The target is nitric oxide dioxygenase from Bacteroidota, possibly a single domain of it.

Target sequence: MPITFISGGVGVTPLISMLQSLSFDKPSQPLTWVHPCRNQTVHAFKEDVKSMAENNPDLSQHIFYDALTEKDEKDGVLQGPLDLNKIEAFPKESQYYICGPAGFIAQQHKELIAKGVPGDAISFEEFGPQLLNLN

Starting binder: DELMKTAEELRELSIEAFKKEKGVDLPNLEPDVIFMMPGPISYFALFLLDKKTGDTLEVAAKRKGDDLTVEEIEFYTAEELN

Predicted structure:
């Protein structure tokens, strides 16, 4: 079963941990990694995902930068903000894991539903600053 | 404990990284909470808080062996969080 990870902010952290586990246990599983960030200098786990992709030909990446250079674009990075409509080979039959702030989750959930993804195929977890400020 | 030691190390690394990127010194940030996801590479999410202002720095990090690195940082003012 294909799995797609969509991360926002520090929500990338639980998702990279899941990716590491799956890459170890199921190297032939179709995996899609979607991550937006500001630019290449703050691209979390760039080398980790690159290393996993070298060992898993079915791992695809879709990376979005807010501040996109010509070199980044030539390297296949997409212009942010995250827009699922810019993903050409978007997996129609996949489980989805969205992790990030509540507004990010709401936006991506809405876009997935509009694309025909069944609601029961989407899992999400709020992970961001408001989670900690509810002390 | 070991997790609190890691949080303090990451605090120092994150403040340095932010100063290098943005030219701003944030010496009043203190660890608020840290999450660890163990594995061959351990991944960390750290939230640093300035208790006087409410400003936060969110940190994604990893440890591979003895090498602790900050991967992504995001700064939010208290106003942005409201």

Every structure and every verdict on binding here came from computer prediction, and none was measured.

## Positions 72 and 74

We begin with E72→K + E74→N, which was predicted to be severely damaging. On the binder's fourth strand, E72 had hydrogen-bonded to the target's H35 and A44 backbone, while E74 formed a salt bridge with the target's R38. The candidate could not be placed reliably. Removing two acids and adding a lysine near that arginine may have been unfavorable.

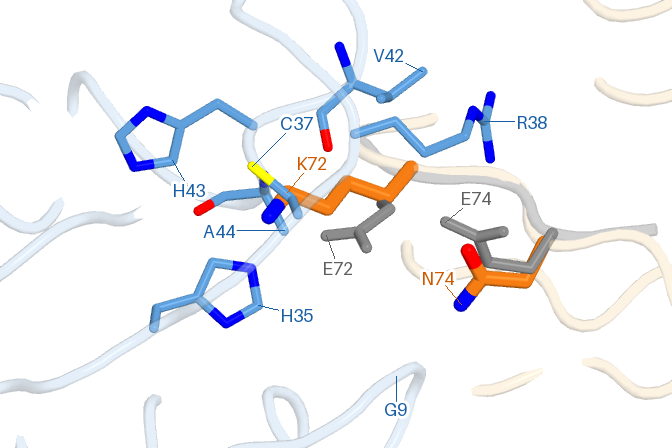
E72→K + E74→N, laid onto the earlier pose near target H35, R38 and A44, with old side chains gray, new ones orange and target residues blue. Here and below, any dashes link polar atoms that lie close in one sampled model; the text follows the consensus of the predictions, so the two can differ.

## Positions 21 and 32

With E21→Q + D32→I, we got a candidate expected to be a much weaker binder. E21, in the first helix, had made another salt bridge to target R38, while D32, on the first strand, only grazed target L132 and N135. No trustworthy pose emerged, so we could not tell which swap was responsible.

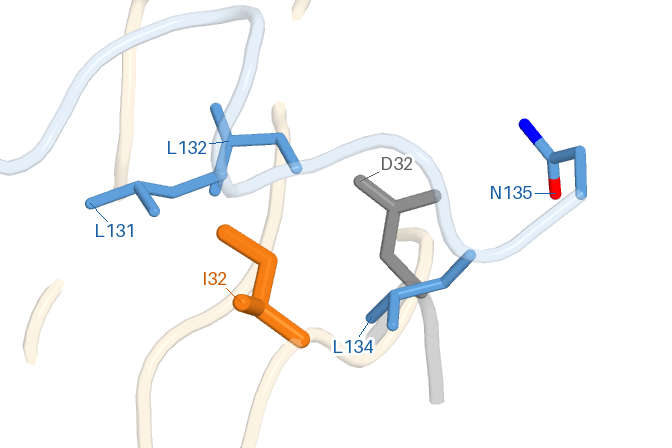
D32→I beside target L131, L132 and N135.

## Positions 71 and 81

The pair E71→I + L81→N was predicted to be highly damaging. E71, on the fourth strand, had hydrogen-bonded to the backbone of target F45, and the loop residue L81 had rested against target P129. The new pose was uncertain. Isoleucine's side chain cannot hydrogen-bond and asparagine offers proline little nonpolar surface, so either could have mattered.

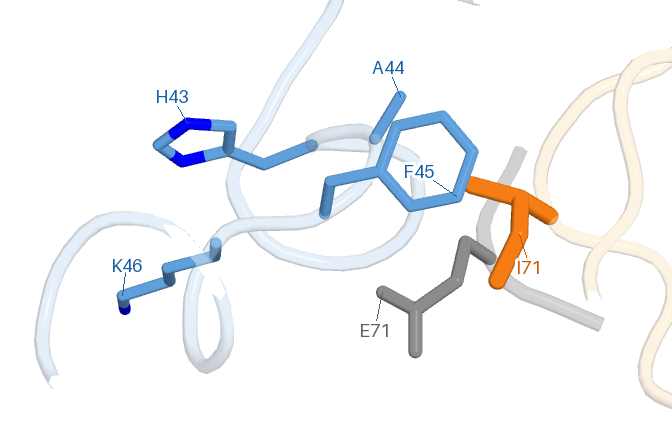
E71→I beside target A44, F45 and K46.

## Positions 33 and 47

Next came V33→L + F47→S, expected to give a weaker binder. Position 33, on the first strand, remained marginal. On the second strand, however, F47 had covered target V10, F127, G128, P129 and L132, and serine kept no steady contact. Uncovering that largely nonpolar patch was the likelier cause.

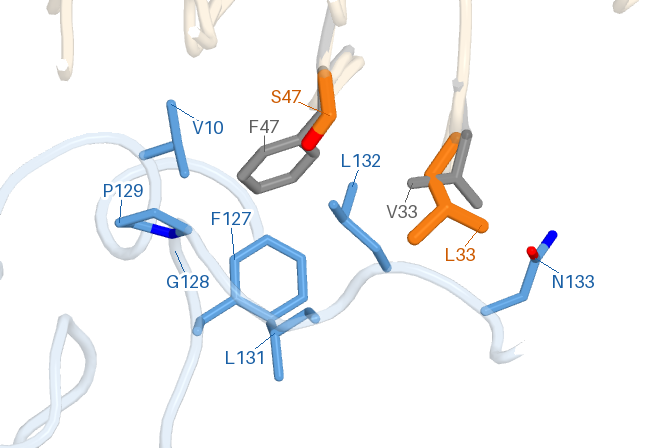
V33→L + F47→S near target V10, F127, P129 and L132.

## Positions 35 and 43

For F35→L + Y43→R, the prediction was a much weaker binder. F35, on the first strand, had leaned on target F127 and L132. Y43, on the second, had lain across target I16, S17, Q20 and F45 and hydrogen-bonded to D48. Losing two well-seated rings plausibly cost a great deal, though no dependable pose was available to show it.

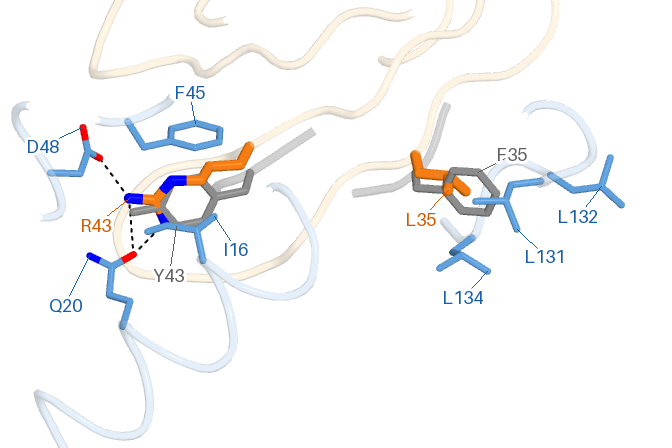
F35→L + Y43→R near target I16, Q20, F45, D48 and L132.

## Positions 33 and 37

The combination V33→W + M37→F was predicted to be advantageous. Both sit on the first strand. Tryptophan settled against target L132, which valine had only brushed, and phenylalanine took over methionine's contacts with target T13, P14 and S17. Binder L81 also gained a backbone hydrogen bond to target N133. The broad rings may have covered these surfaces more fully, and this became the best design so far.

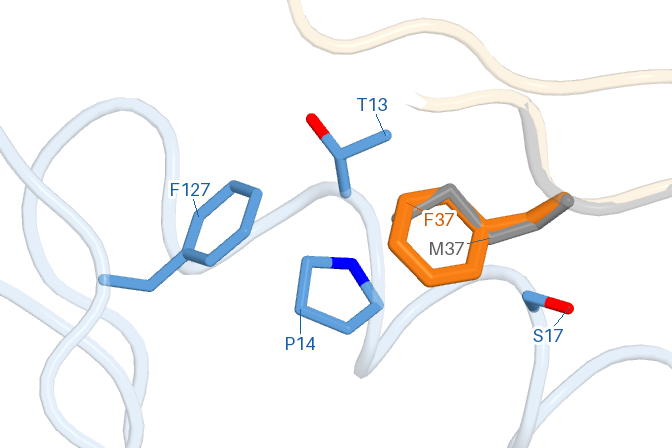
M37→F beside target T13, P14, S17 and F127.

## Position 21

Reversing a charge with E21→K was predicted to be tolerated. The helix gave up its salt bridge to target R38, and lysine hydrogen-bonded to the backbone of target T41 instead. That bridge therefore looked dispensable, casting some suspicion on D32→I in the earlier pair. E21 stayed.

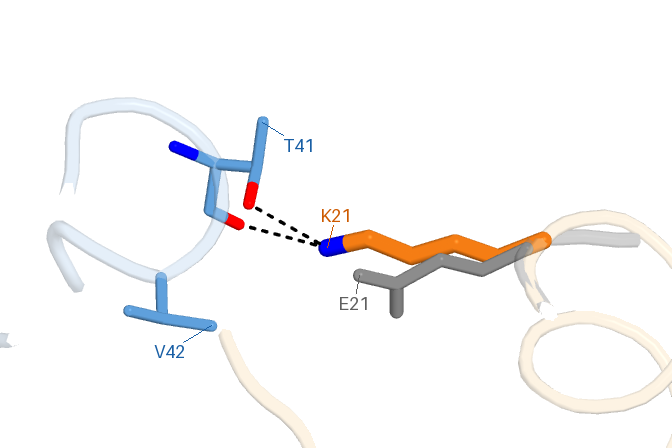
E21→K near target T41 and V42, with the old binder laid onto the new pose.

## Positions 49 and 73

The candidate with L49→V + I73→V was expected to be a stronger binder. Position 49, on the second strand, had no steady target contact before or after. Position 73, on the fourth, lost its backbone hydrogen bond to target R38, while binder F47 gained contact with target P129 and lost F127. These contacts did not explain the gain. Both valines joined the best design so far.

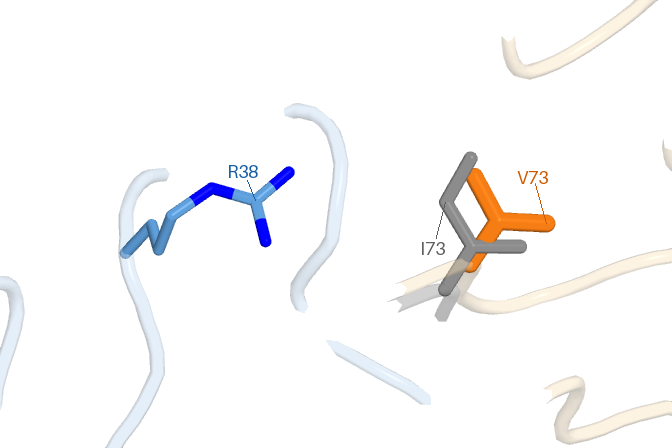
I73→V beside target R38.

## Position 37

Going back with F37→M was predicted to be severely damaging. Of target T13, P14 and S17, methionine held only S17. Binder F35 picked up the other two, and W33 moved from target L132 to F127. This single swap suggested that, in this design, the ring at 37 kept the first strand's contacts in place. We retained F37.

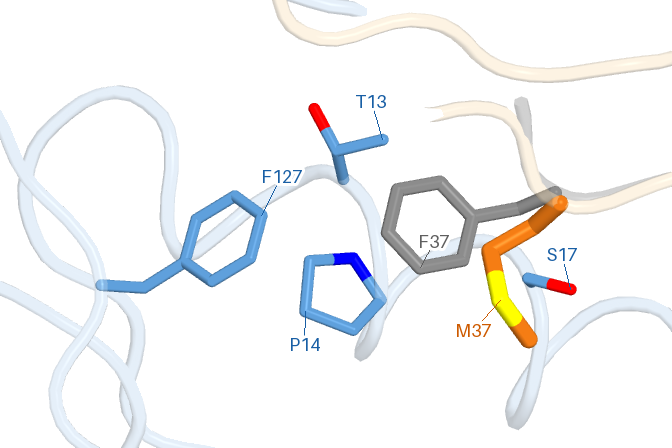
F37→M beside target T13, P14, S17 and F127.

## Position 44

Adding a hydroxyl through F44→Y was predicted to make little difference. Either ring on the second strand only skimmed target T13, so the hydroxyl apparently had little to offer or disturb. F44 remained.

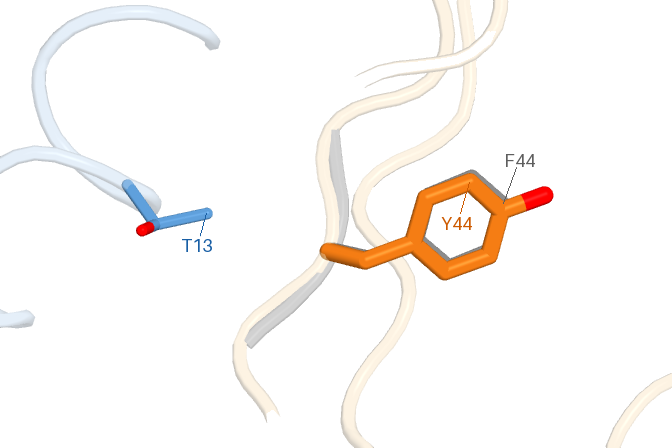
F44→Y beside target T13.

## Position 37 again

The same chemical change in F37→Y was predicted to be tolerated. Tyrosine preserved the contacts with target T13, P14 and S17, supporting the idea that this site favored a flat aromatic ring, with or without a hydroxyl. The best design so far kept phenylalanine.

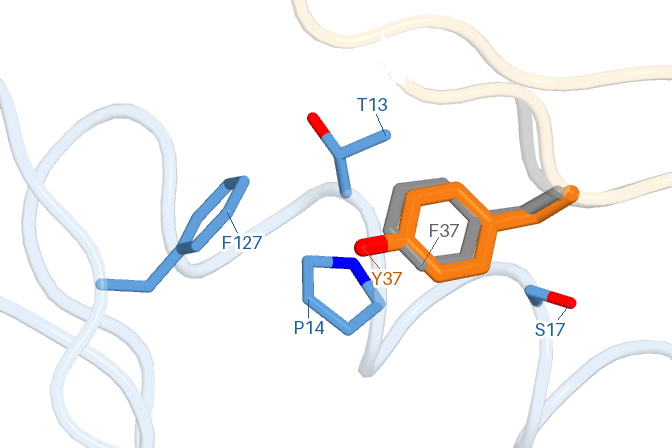
F37→Y beside target T13, P14, S17 and F127.

## Position 80

E80→Q was expected to leave binding about the same. This loop residue hardly reached target Q130 as either acid or amide, so its charge seemed unimportant. The swap was not carried forward.

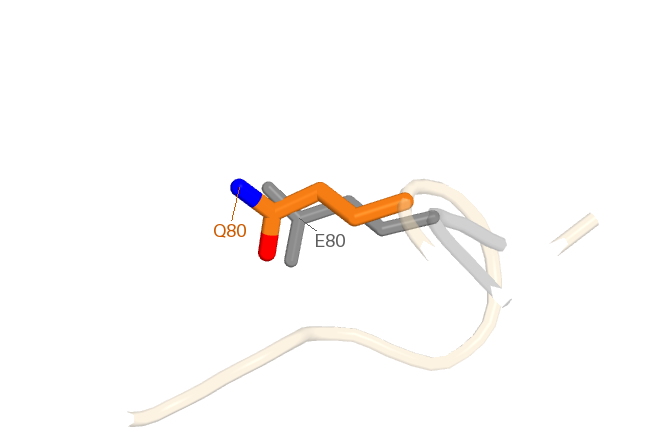
E80→Q, with no target residue close enough to be drawn.

## Positions 44 and 62

Together, F44→N + K62→Q were predicted to be damaging. Position 44 still only skimmed target T13. On the third strand, glutamine kept K62's contact with target F45 but lost its salt bridge to D48, which binder K64 took up. That replacement may have been poorer, or losing the ring at 44 may have unsettled the strand. Neither swap was kept.

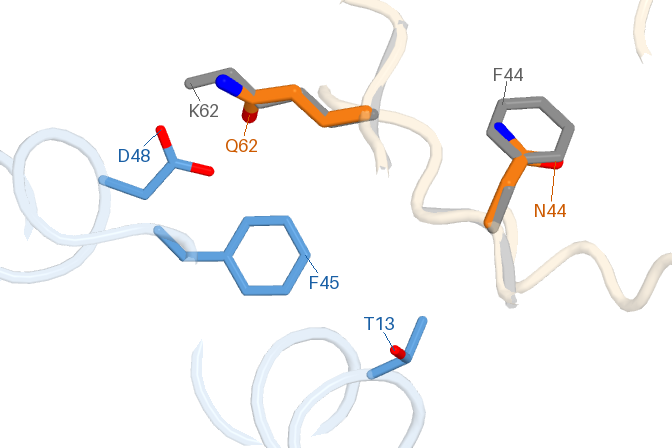
F44→N + K62→Q near target T13, F45 and D48.

## Positions 45 and 58

A much weaker binder was expected from A45→L + E58→R. On the second strand, leucine added target V10 to alanine's contacts with T13 and F127. On the third, arginine kept target V10 but lost P129. The pose shifted, and binder F47 left target V10 and P129. The larger side chains may have wedged the binder out of position.

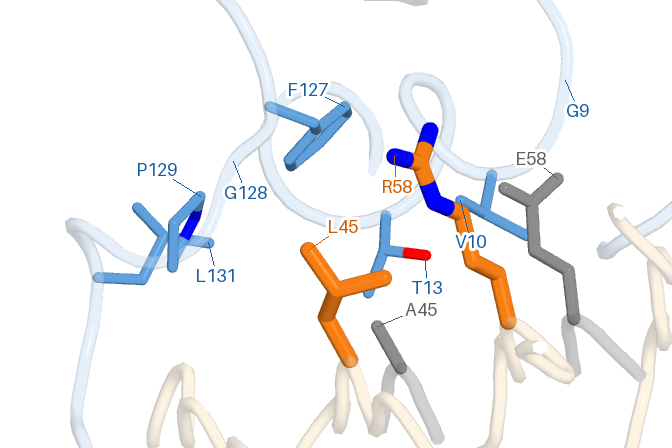
A45→L + E58→R near target V10, T13, F127 and P129.

## Positions 37 and 41

Introducing two acids, F37→E + I41→E, was predicted to be highly damaging, and the candidate had no credible pose. F37 had covered the uncharged target patch around P14, while the backbone of loop residue I41 had hydrogen-bonded to target Q20. Burying a charge at 37 would probably be costly, although either swap could have contributed.

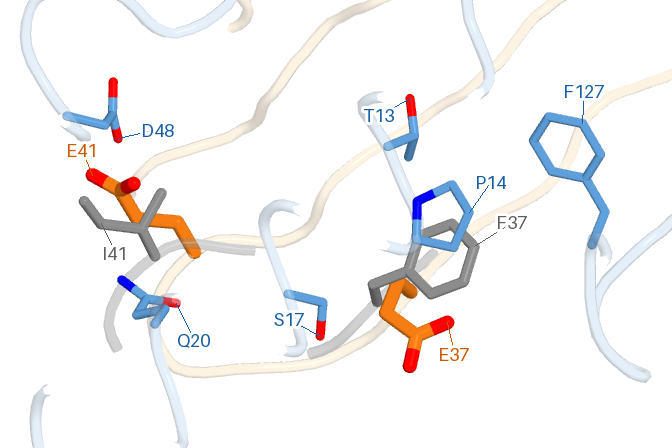
F37→E + I41→E near target T13, P14, S17, Q20 and D48.

## Position 41

On its own, I41→H was expected to give a far weaker binder. Histidine lost the backbone hydrogen bond and only grazed target Q20 and D48. Binder Y43 now hydrogen-bonded to target Q20, and F37 lost target S17 while gaining F127. Since the original bond came from the backbone, isoleucine may have mattered by shaping the loop. It stayed.

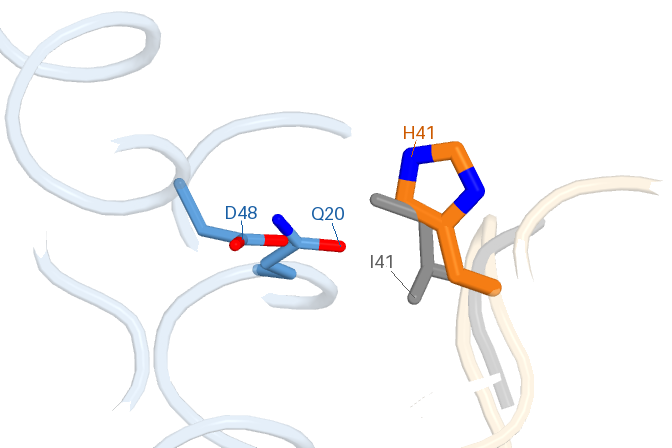
I41→H beside target Q20 and D48.

## Position 72

The swap E72→Y was predicted to be advantageous. By now, this fourth-strand glutamate had lost its hydrogen bond to target H35 and made only glancing contact with G9, V42 and A44. Tyrosine lay against target G9 and V10, and binder E21 gained a hydrogen bond to target T41. Glycine leaves room for a flat ring and valine offers nonpolar contact, which probably explained the gain. We carried it forward.

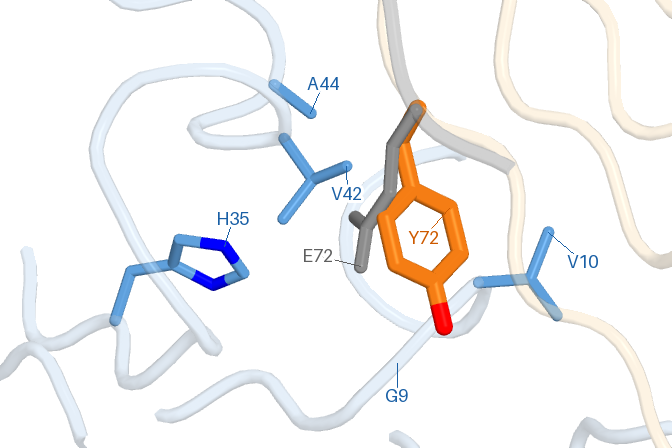
E72→Y near target G9, V10, H35, V42 and A44.

## What the predictions favor

The overall best design carried V33→W + M37→F + L49→V + E72→Y + I73→V. It had a confidently modelled interface and was expected to be a far stronger binder than the start.

Final binder: DELMKTAEELRELSIEAFKKEKGVDLPNLEPDWIFMFPGPISYFALFLVDKKTGDTLEVAAKRKGDDLTVEYVEFYTAEELN

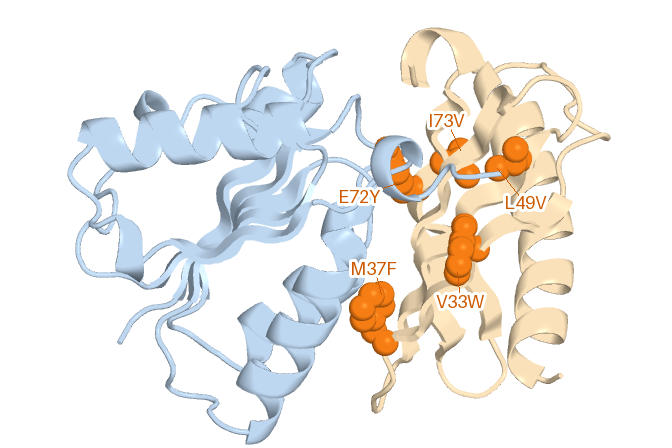
The whole final complex, with the target pale blue, the binder pale orange and side chains that differ from the start as orange spheres.

So what does this target want? Above all, the predictions favored aromatic rings on the binder's strands. The clearest cases were phenylalanine or tyrosine at 37, over target T13, P14 and S17, and tyrosine at 72, over target G9 and V10. Paired swaps also supported keeping binder F47 over the target's V10 and P129, F35 against F127 and L132, and Y43 between I16, Q20, F45 and D48. Binder W33, which ended up hydrogen-bonded to the target's L132 backbone, and the valines at 49 and 73 helped only as members of pairs, so their individual worth stayed unknown.

Around those rings, the predictions favored isoleucine at binder position 41, with its backbone bonded to target Q20. More tentatively, they favored a small residue at binder position 45, K62 opposite target D48, E74 opposite target R38, and keeping binder E71 and L81. Binder positions 21 and 80 each tolerated a change of charge. The things to avoid were methionine at 37 in the improved design, histidine at 41 and, on the evidence of pairs, trading the contact rings for small or charged side chains or adding bulk at 45 and 58.